# Nanobody replacements against a Paenibacillus lyase family enzyme

The target is a catechol 2,3-dioxygenase-like lactoylglutathione lyase family enzyme from Paenibacillus.

Target sequence: MNQMGSAAIVTSYIYIPVSDANRSGAWYAKHLGFQWNPELGQNIELRTTTGVWMFMRTDYPLPSAEDTARRPVFGLQVSDIQALHQSLQEQGQQVSAITEDEGGSIFVLTDPDGNQIEIWGGWPNLR

Starting nanobody, numbered sequentially along the chain: EVKLVESGGGLVQPGGSLRLSCAASGSVSSLIFMGWYRQTPGKQRDLVADISGGGIPGYGDSVKGRFTISRDNTKNTVYLQMNSLKPEDTAVYYCYGLSTDGVYYWGQGTQVTVSS

Predicted structure:
Amino acid sequence: MNQMGSAAIVTSYIYIPVSDANRSGAWYAKHLGFQWNPELGQNIELRTTTGVWMFMRTDYPLPSAEDTARRPVFGLQVSDIQALHQSLQEQGQQVSAITEDEGGSIFVLTDPDGNQIEIWGGWPNLR
Amino acid sequence: EVKLVESGGGLVQPGGSLRLSCAASGSVSSLIFMGWYRQTPGKQRDLVADISGGGIPGYGDSVKGRFTISRDNTKNTVYLQMNSLKPEDTAVYYCYGLSTDGVYYWGQGTQVTVSS
Repeated sequence: MNQMGSAAIVTSYIYIPVSDANRSGAWYAKHLGFQWNPELGQNIELRTTTGVWMFMRTDYPLPSAEDTARRPVFGLQVSDIQALHQSLQEQGQQVSAITEDEGGSIFVLTDPDGNQIEIWGGWPNLR
Repeated sequence: EVKLVESGGGLVQPGGSLRLSCAASGSVSSLIFMGWYRQTPGKQRDLVADISGGGIPGYGDSVKGRFTISRDNTKNTVYLQMNSLKPEDTAVYYCYGLSTDGVYYWGQGTQVTVSS
């Protein structure tokens, strides 16, 4: 008997605050490979490479740059965290240093409006 | 598999109002957003308004405060109430639906002309 089946989650999507959907859509497509249709003006629909919908909202408050308690708005597990970090750094993007612990490698990427994104290299393949 | 049919366009004086309708049929349960884009000749389509399946609306900056999008899920229909119309609102208005698998469906378009 499967209790999840009676109330199963059908899909998921998130909202992110942005100042300009064209700028942010292009940024996410260029740096993270998200799907975004630039032929539609002010298109708010982003899709991650794994099929998660993200909707950009210009009517939500932007994250404060002065809030040091600010947390990532979402996370991405990536297959080669060192290569991604180097590529973003070479393109002048705002990235933290990579930190490592028993949970693997992680860094924080900041988008043009101050949204923080956790980038995680995945579990170190332990049992 | 989704068909969208717009209605309600026309000619109106500045300051006037129009209400557009878009009826959806077919695989409508696959849609996660519906809304309106508009296009003037030689330009790309620009977002006017959108609404999620749960009824949360969004608006383009140039229409915020003047236009209202709403949804009647029992009729699979979205409406665009356009108030305080300006000549700059003159365009072909297209209904769209966005499916969970990333496919956009478009209506045929309805002309809105705001002219003194």

Every structure and outcome here is computed rather than measured.

## T100L+G102D

Is T100L+G102D likely to harm binding? Yes, it is predicted to be harmful, so the starting nanobody remains the working design. In CDR3, the T100 backbone hydrogen-bonds to target W53, and G102 grazes target R47 and W53. The mutant has no reliable pose. Losing threonine's hydroxyl or glycine's flexibility may unsettle the loop.

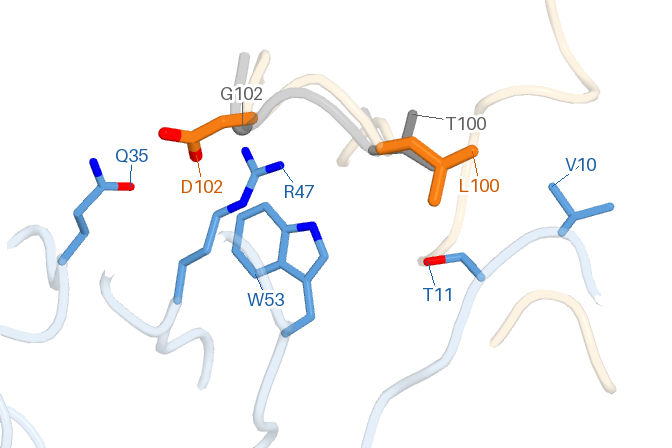
T100L+G102D near target R47 and W53, with old side chains gray, new ones orange and target residues blue. Dashes in these pictures mark polar contacts in a single prediction; the discussion ignores those that don't recur across predictions.

## P57E+L98A+D101W+Y104H

Is P57E+L98A+D101W+Y104H a predicted gain, loss or wash? A wash, and the working design stays. The nanobody adopts a different pose, giving up CDR3's hold on target L40, N43, E45, R47 and W53. A98 has no steady contact, W101 brushes target Y13 and Y15, and H104 brushes target V10 and T11. In CDR2, position 57 trades a faint contact with target R57 for one with R47. These sparse contacts do not explain the tie.

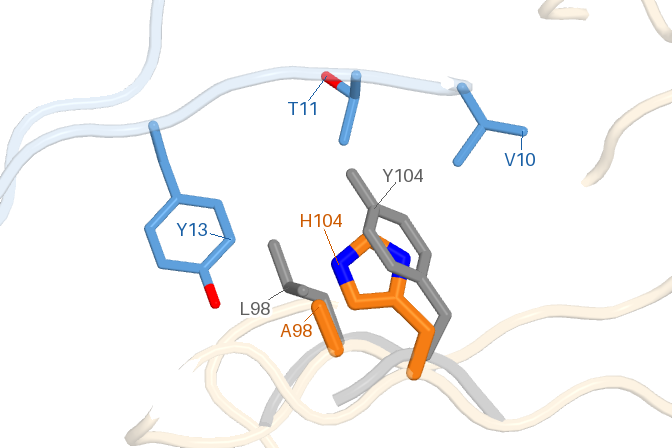
Y104H and L98A with target V10, T11 and Y13, the old binder laid onto the new pose.

## Y96Q+T100A

Would swapping the working design for Y96Q+T100A improve predicted binding? No, it is a setback and is dropped. In CDR3, Y96 hydrogen-bonds to target E45 and the T100 backbone to target W53, but the mutant cannot be placed confidently. Glutamine may be too short to stand in for tyrosine, and alanine lacks a hydroxyl that could help shape the loop.

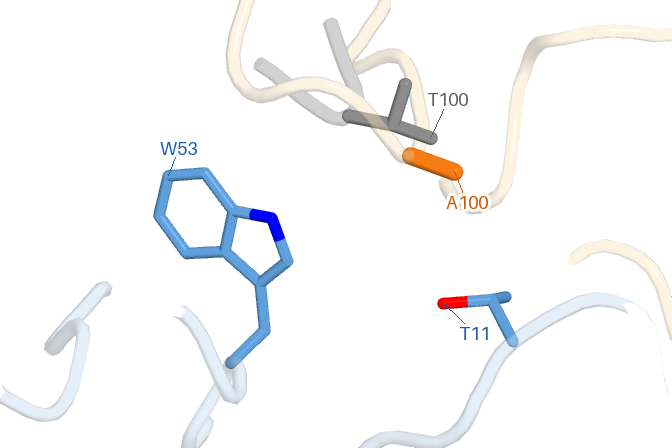
T100A with target T11 and W53.

## L98V+T100L+D101N+G102L

In what direction, if any, does L98V+T100L+D101N+G102L move predicted binding? Sharply downward, so none of it is kept. This CDR3 stretch normally rests L98 against target E45 and W53 and makes backbone hydrogen bonds to target W53 and R47. No trustworthy pose emerges. Shortening L98, neutralizing D101 and adding bulk at 100 and 102 could each disturb the fit.

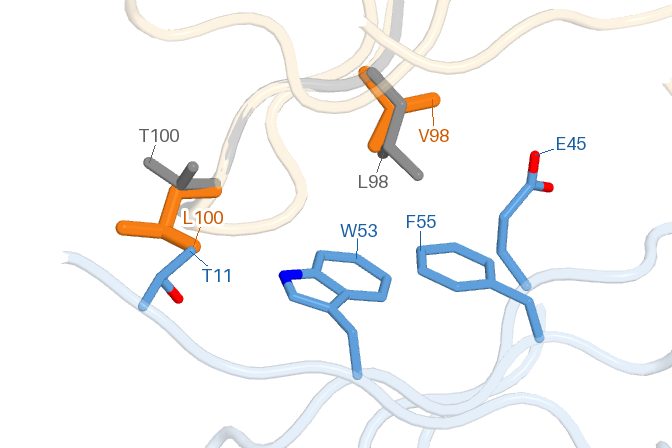
T100L and L98V with target E45, W53 and F55, the mutant laid onto the earlier pose.

## S52I+Y96F+G102R+Y104F

What is the predicted consequence of S52I+Y96F+G102R+Y104F? Greatly reduced binding, and the mutant is set aside. Its pose is uncertain. The phenylalanines remove the hydroxyls with which Y96 can bond to target E45 and Y104 to target N43 and E45, a plausible cost. R102 also brings positive charge near target R47, while the effect of enlarging CDR2's S52 beside target Y15 cannot be separated out.

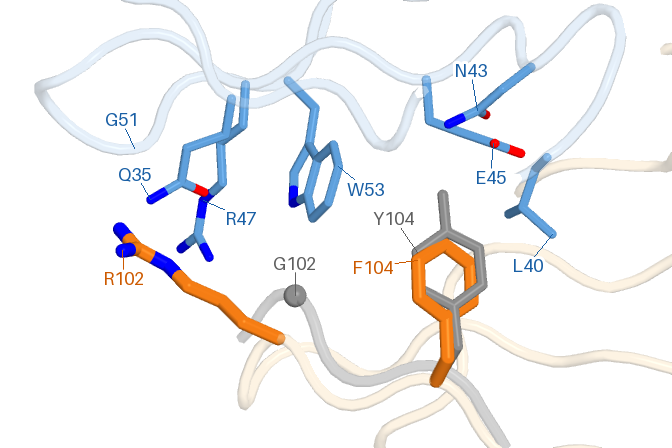
Y104F and G102R with target N43, E45, R47 and W53, the mutant laid onto the earlier pose.

## I32V+F33Y+P57N+G102P

Is predicted binding worse or better with I32V+F33Y+P57N+G102P? Much worse, leaving the working design unchanged. In CDR1, I32 lies against target W53 and F55, and F33 against target Y15 and F55. The mutant finds no convincing pose. Valine may reach that aromatic patch less well and tyrosine adds a hydroxyl to accommodate, while removing one proline and adding another could reshape CDR2 and CDR3.

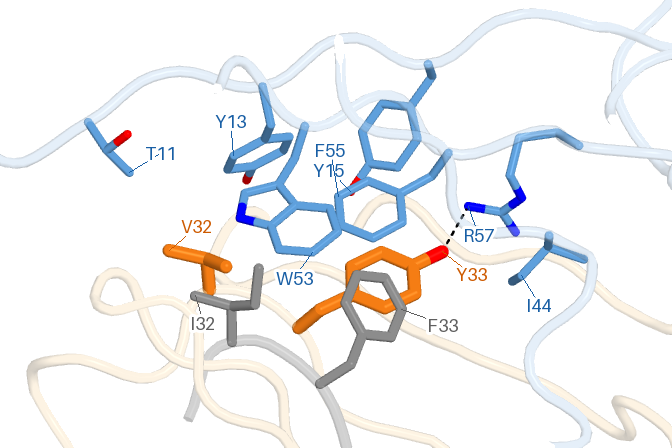
F33Y and I32V with target Y15, W53 and F55.

## I32M+F33T

Is I32M+F33T likely to harm binding? No, it is predicted to help, and it becomes the working design. M32 keeps the contacts with target W53 and F55 and also reaches target Y13. T33 gives up phenylalanine's packing and only skims target E45. A long, flexible methionine plausibly suits the aromatic patch, though the smaller neighbor may contribute too.

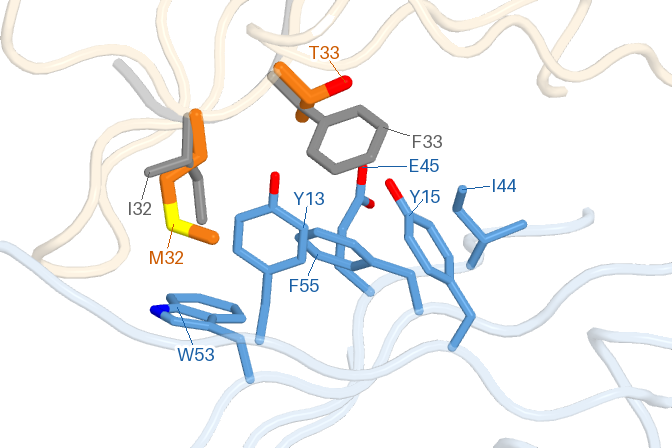
I32M and F33T with target Y13, Y15, E45, W53 and F55.

## S52T+G102D

Is S52T+G102D a predicted gain, loss or wash? A large loss, so it is discarded. Locally it looks attractive: T52 sits more firmly on target Y15, and D102 presses against target W53 and forms a salt bridge with target R47. However, the hydrogen bonds from framework Y37 to target N43 and from the T100 backbone to target W53 disappear, and binder D50 approaches the like-charged target E45. These wider changes may outweigh the new bridge.

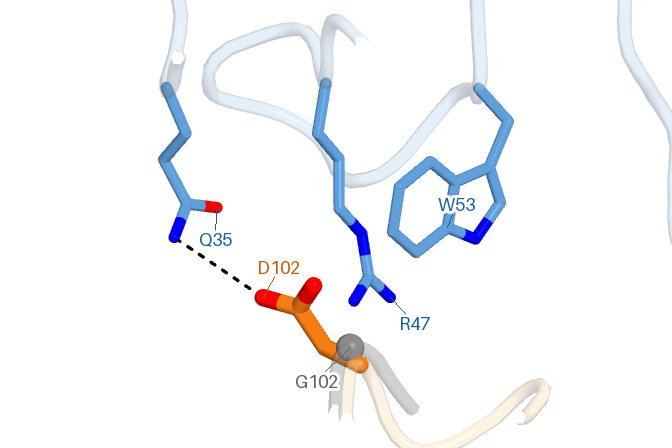
G102D with target Q35, R47 and W53.

## I56F+L98I+G102Y+Y104F

Would swapping the working design for I56F+L98I+G102Y+Y104F improve predicted binding? No, it is a major setback and goes no further. CDR2's I56 ordinarily contacts target Y15, and L98 target E45 and W53, but the mutant has no dependable pose. New rings at 56 and 102 may crowd the interface, isoleucine branches differently from leucine, and F104 cannot repeat tyrosine's side-chain hydrogen bonding.

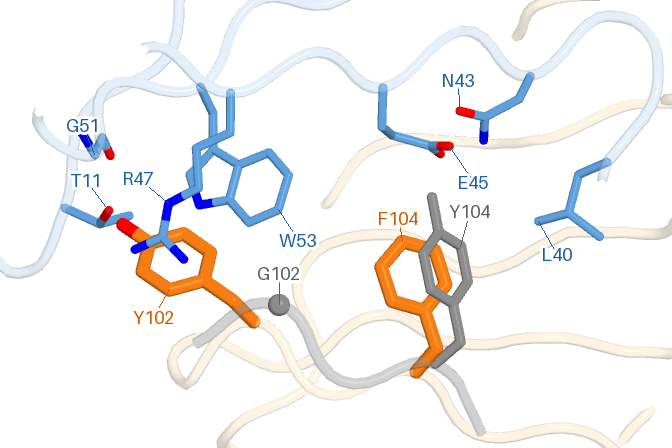
Y104F and G102Y with target N43, E45, R47 and W53, the mutant laid onto the earlier pose.

## S52V+I56N

In what direction, if any, does S52V+I56N move predicted binding? Upward, and both CDR2 replacements join the working design. Where S52 only grazes target Y15, V52 nestles against Y15 and F55 and makes a backbone hydrogen bond to Y15. N56 exchanges isoleucine's contact with Y15 for a backbone hydrogen bond to target R57. A compact hydrophobic group beside the rings and a polar one toward the arginine seem well matched, though neither is tested alone.

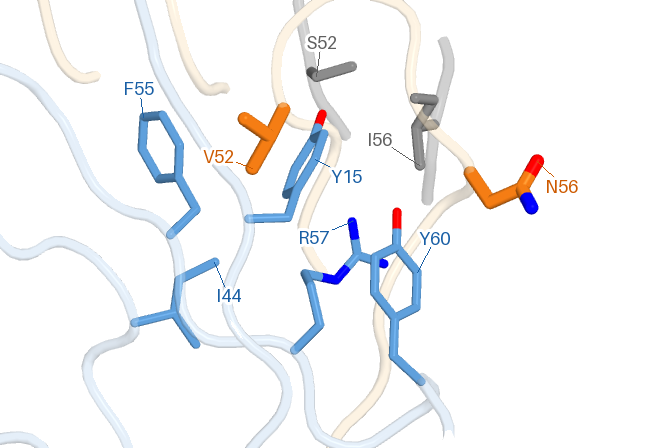
S52V and I56N with target Y15, F55 and R57.

## G102Y+Y104H

What is the predicted consequence of G102Y+Y104H? Much weaker binding, so the working design stands. Y102 leans on target R47 and W53. H104 still bonds to target E45 and now touches W53, but loses tyrosine's contacts with target L40 and N43. Framework Y37 also lets go of target N43, and framework Q44 of target E39 and G41. The added CDR3 packing appears to come at the expense of gripping this target loop.

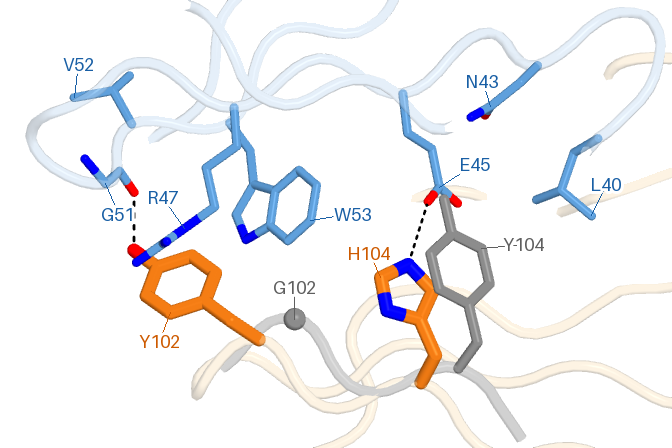
Y104H and G102Y with target L40, N43, E45, R47 and W53.

## P57R+G58N+Y59W+G102E

Is predicted binding worse or better with P57R+G58N+Y59W+G102E? Far worse, and nothing carries forward. In CDR2, the new arginine keeps proline's backbone bond to target R57, N58 hydrogen-bonds to target M56, R57 and T58, and the W59 backbone bonds to target T58. E102 forms a salt bridge with target R47. Yet binder Y37, D50 and N56 lose their contacts with target N43, I44 and R57, respectively. Again, new contacts may not compensate for displaced ones.

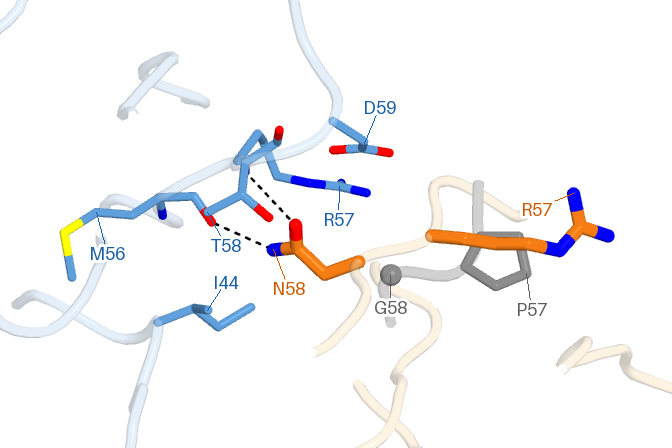
G58N and P57R with target I44, M56, R57 and T58.

## Y96F+L98P

Is Y96F+L98P likely to harm binding? Yes, the predicted harm is severe, and the mutant is dropped. No credible pose is found. F96 lacks the hydroxyl that bonds to target E45, while proline removes leucine's reach toward target E45 and W53 and constrains the CDR3 backbone. Either could be responsible.

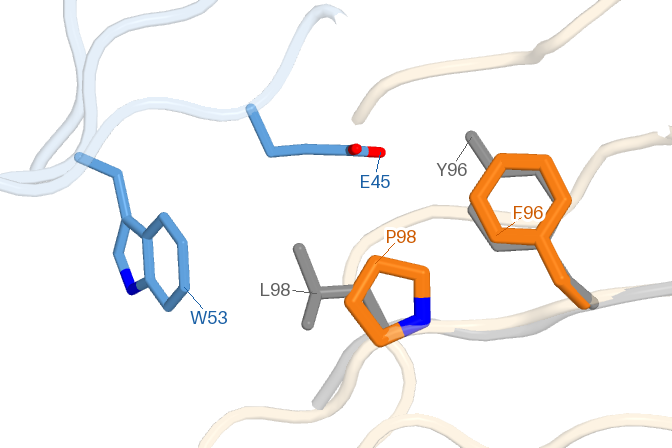
L98P and Y96F with target E45 and W53, the mutant laid onto the earlier pose.

## T33L+G58I+T100S+Y104R

Is T33L+G58I+T100S+Y104R a predicted gain, loss or wash? A gain, making it the working design. L33 turns faint contacts with target E45 and F55 into packing, and I58 settles against target R57 and D59. S100 retains a hydroxyl and the backbone bond to target W53. R104 replaces tyrosine's contacts with a salt bridge to target E45, and framework D61 gains a backbone bond to target Q42.

Fuller packing and charge pairing plausibly outweigh the costs: binder V52 and P57 lose their backbone bonds to the target, and binder D50 comes close to the acidic target E45.

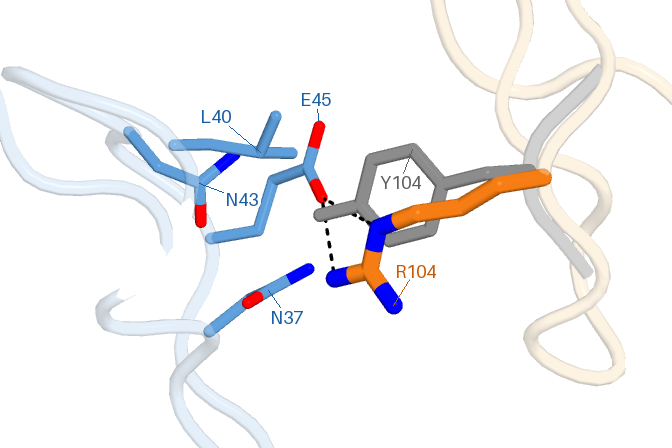
Y104R with target L40, N43 and E45.

## M32Q+L98M

Would swapping the working design for M32Q+L98M improve predicted binding? No, it is a large setback and is not kept. M32 covers target Y13, W53 and F55, and L98 covers target E45, W53 and F55, whereas the mutant's placement is unresolved. Glutamine's polar amide probably suits these rings poorly, and methionine may not reproduce leucine's branched fit.

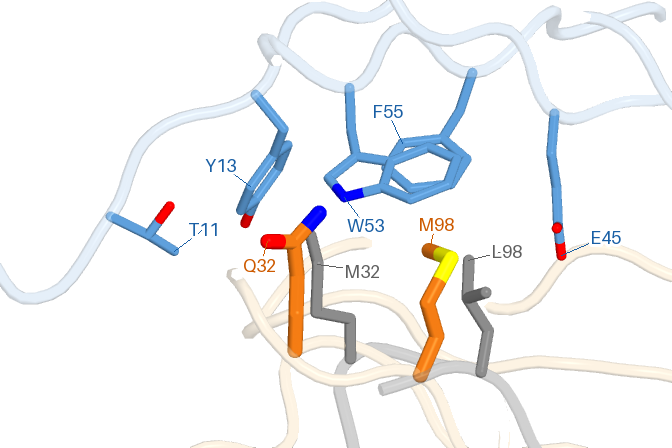
M32Q and L98M with target Y13, E45, W53 and F55.

## What does this target want from a binder?

The best design combines I32M+F33L+S52V+I56N+G58I+T100S+Y104R. It has a confidently modelled interface and is predicted to bind far better than the start.

Final sequence: EVKLVESGGGLVQPGGSLRLSCAASGSVSSLMLMGWYRQTPGKQRDLVADIVGGGNPIYGDSVKGRFTISRDNTKNTVYLQMNSLKPEDTAVYYCYGLSSDGVRYWGQGTQVTVSS

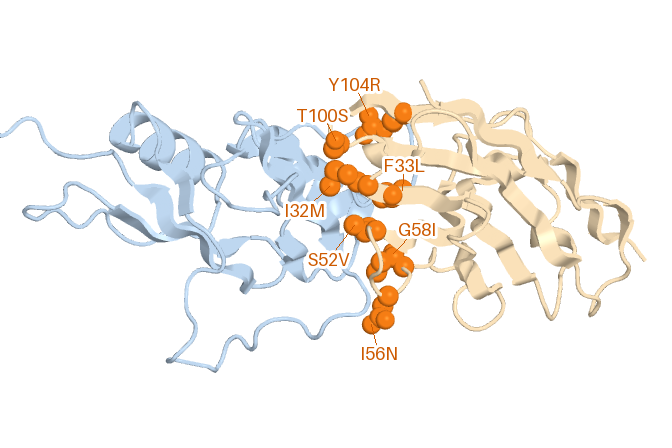
The final complex, with the target pale blue, the binder pale orange and side chains that differ from the start as orange spheres.

The predictions favor nonaromatic hydrophobic side chains at binder positions 32, 33, 52 and 98, covering target Y13, Y15, W53 and F55. Around target E45 they favor a hydrogen-bonding tyrosine at 96 and a positive arginine at 104. Binder N56 and I58 meet target R57, while the backbones of D101 and a small hydroxyl-bearing residue at 100 hold target R47 and W53. Framework Y37, Q44 through L47, D61 and W106 grip the target loop from P38 to N43.

The predictions argue against replacing binder Y96, L98 or G102, putting a polar side chain at 32, or gaining local contacts at the cost of that framework grip. Every mutant altering Y96 or G102 is predicted to bind worse, even with a new salt bridge. Because the replacements always come in groups, these preferences remain inferences.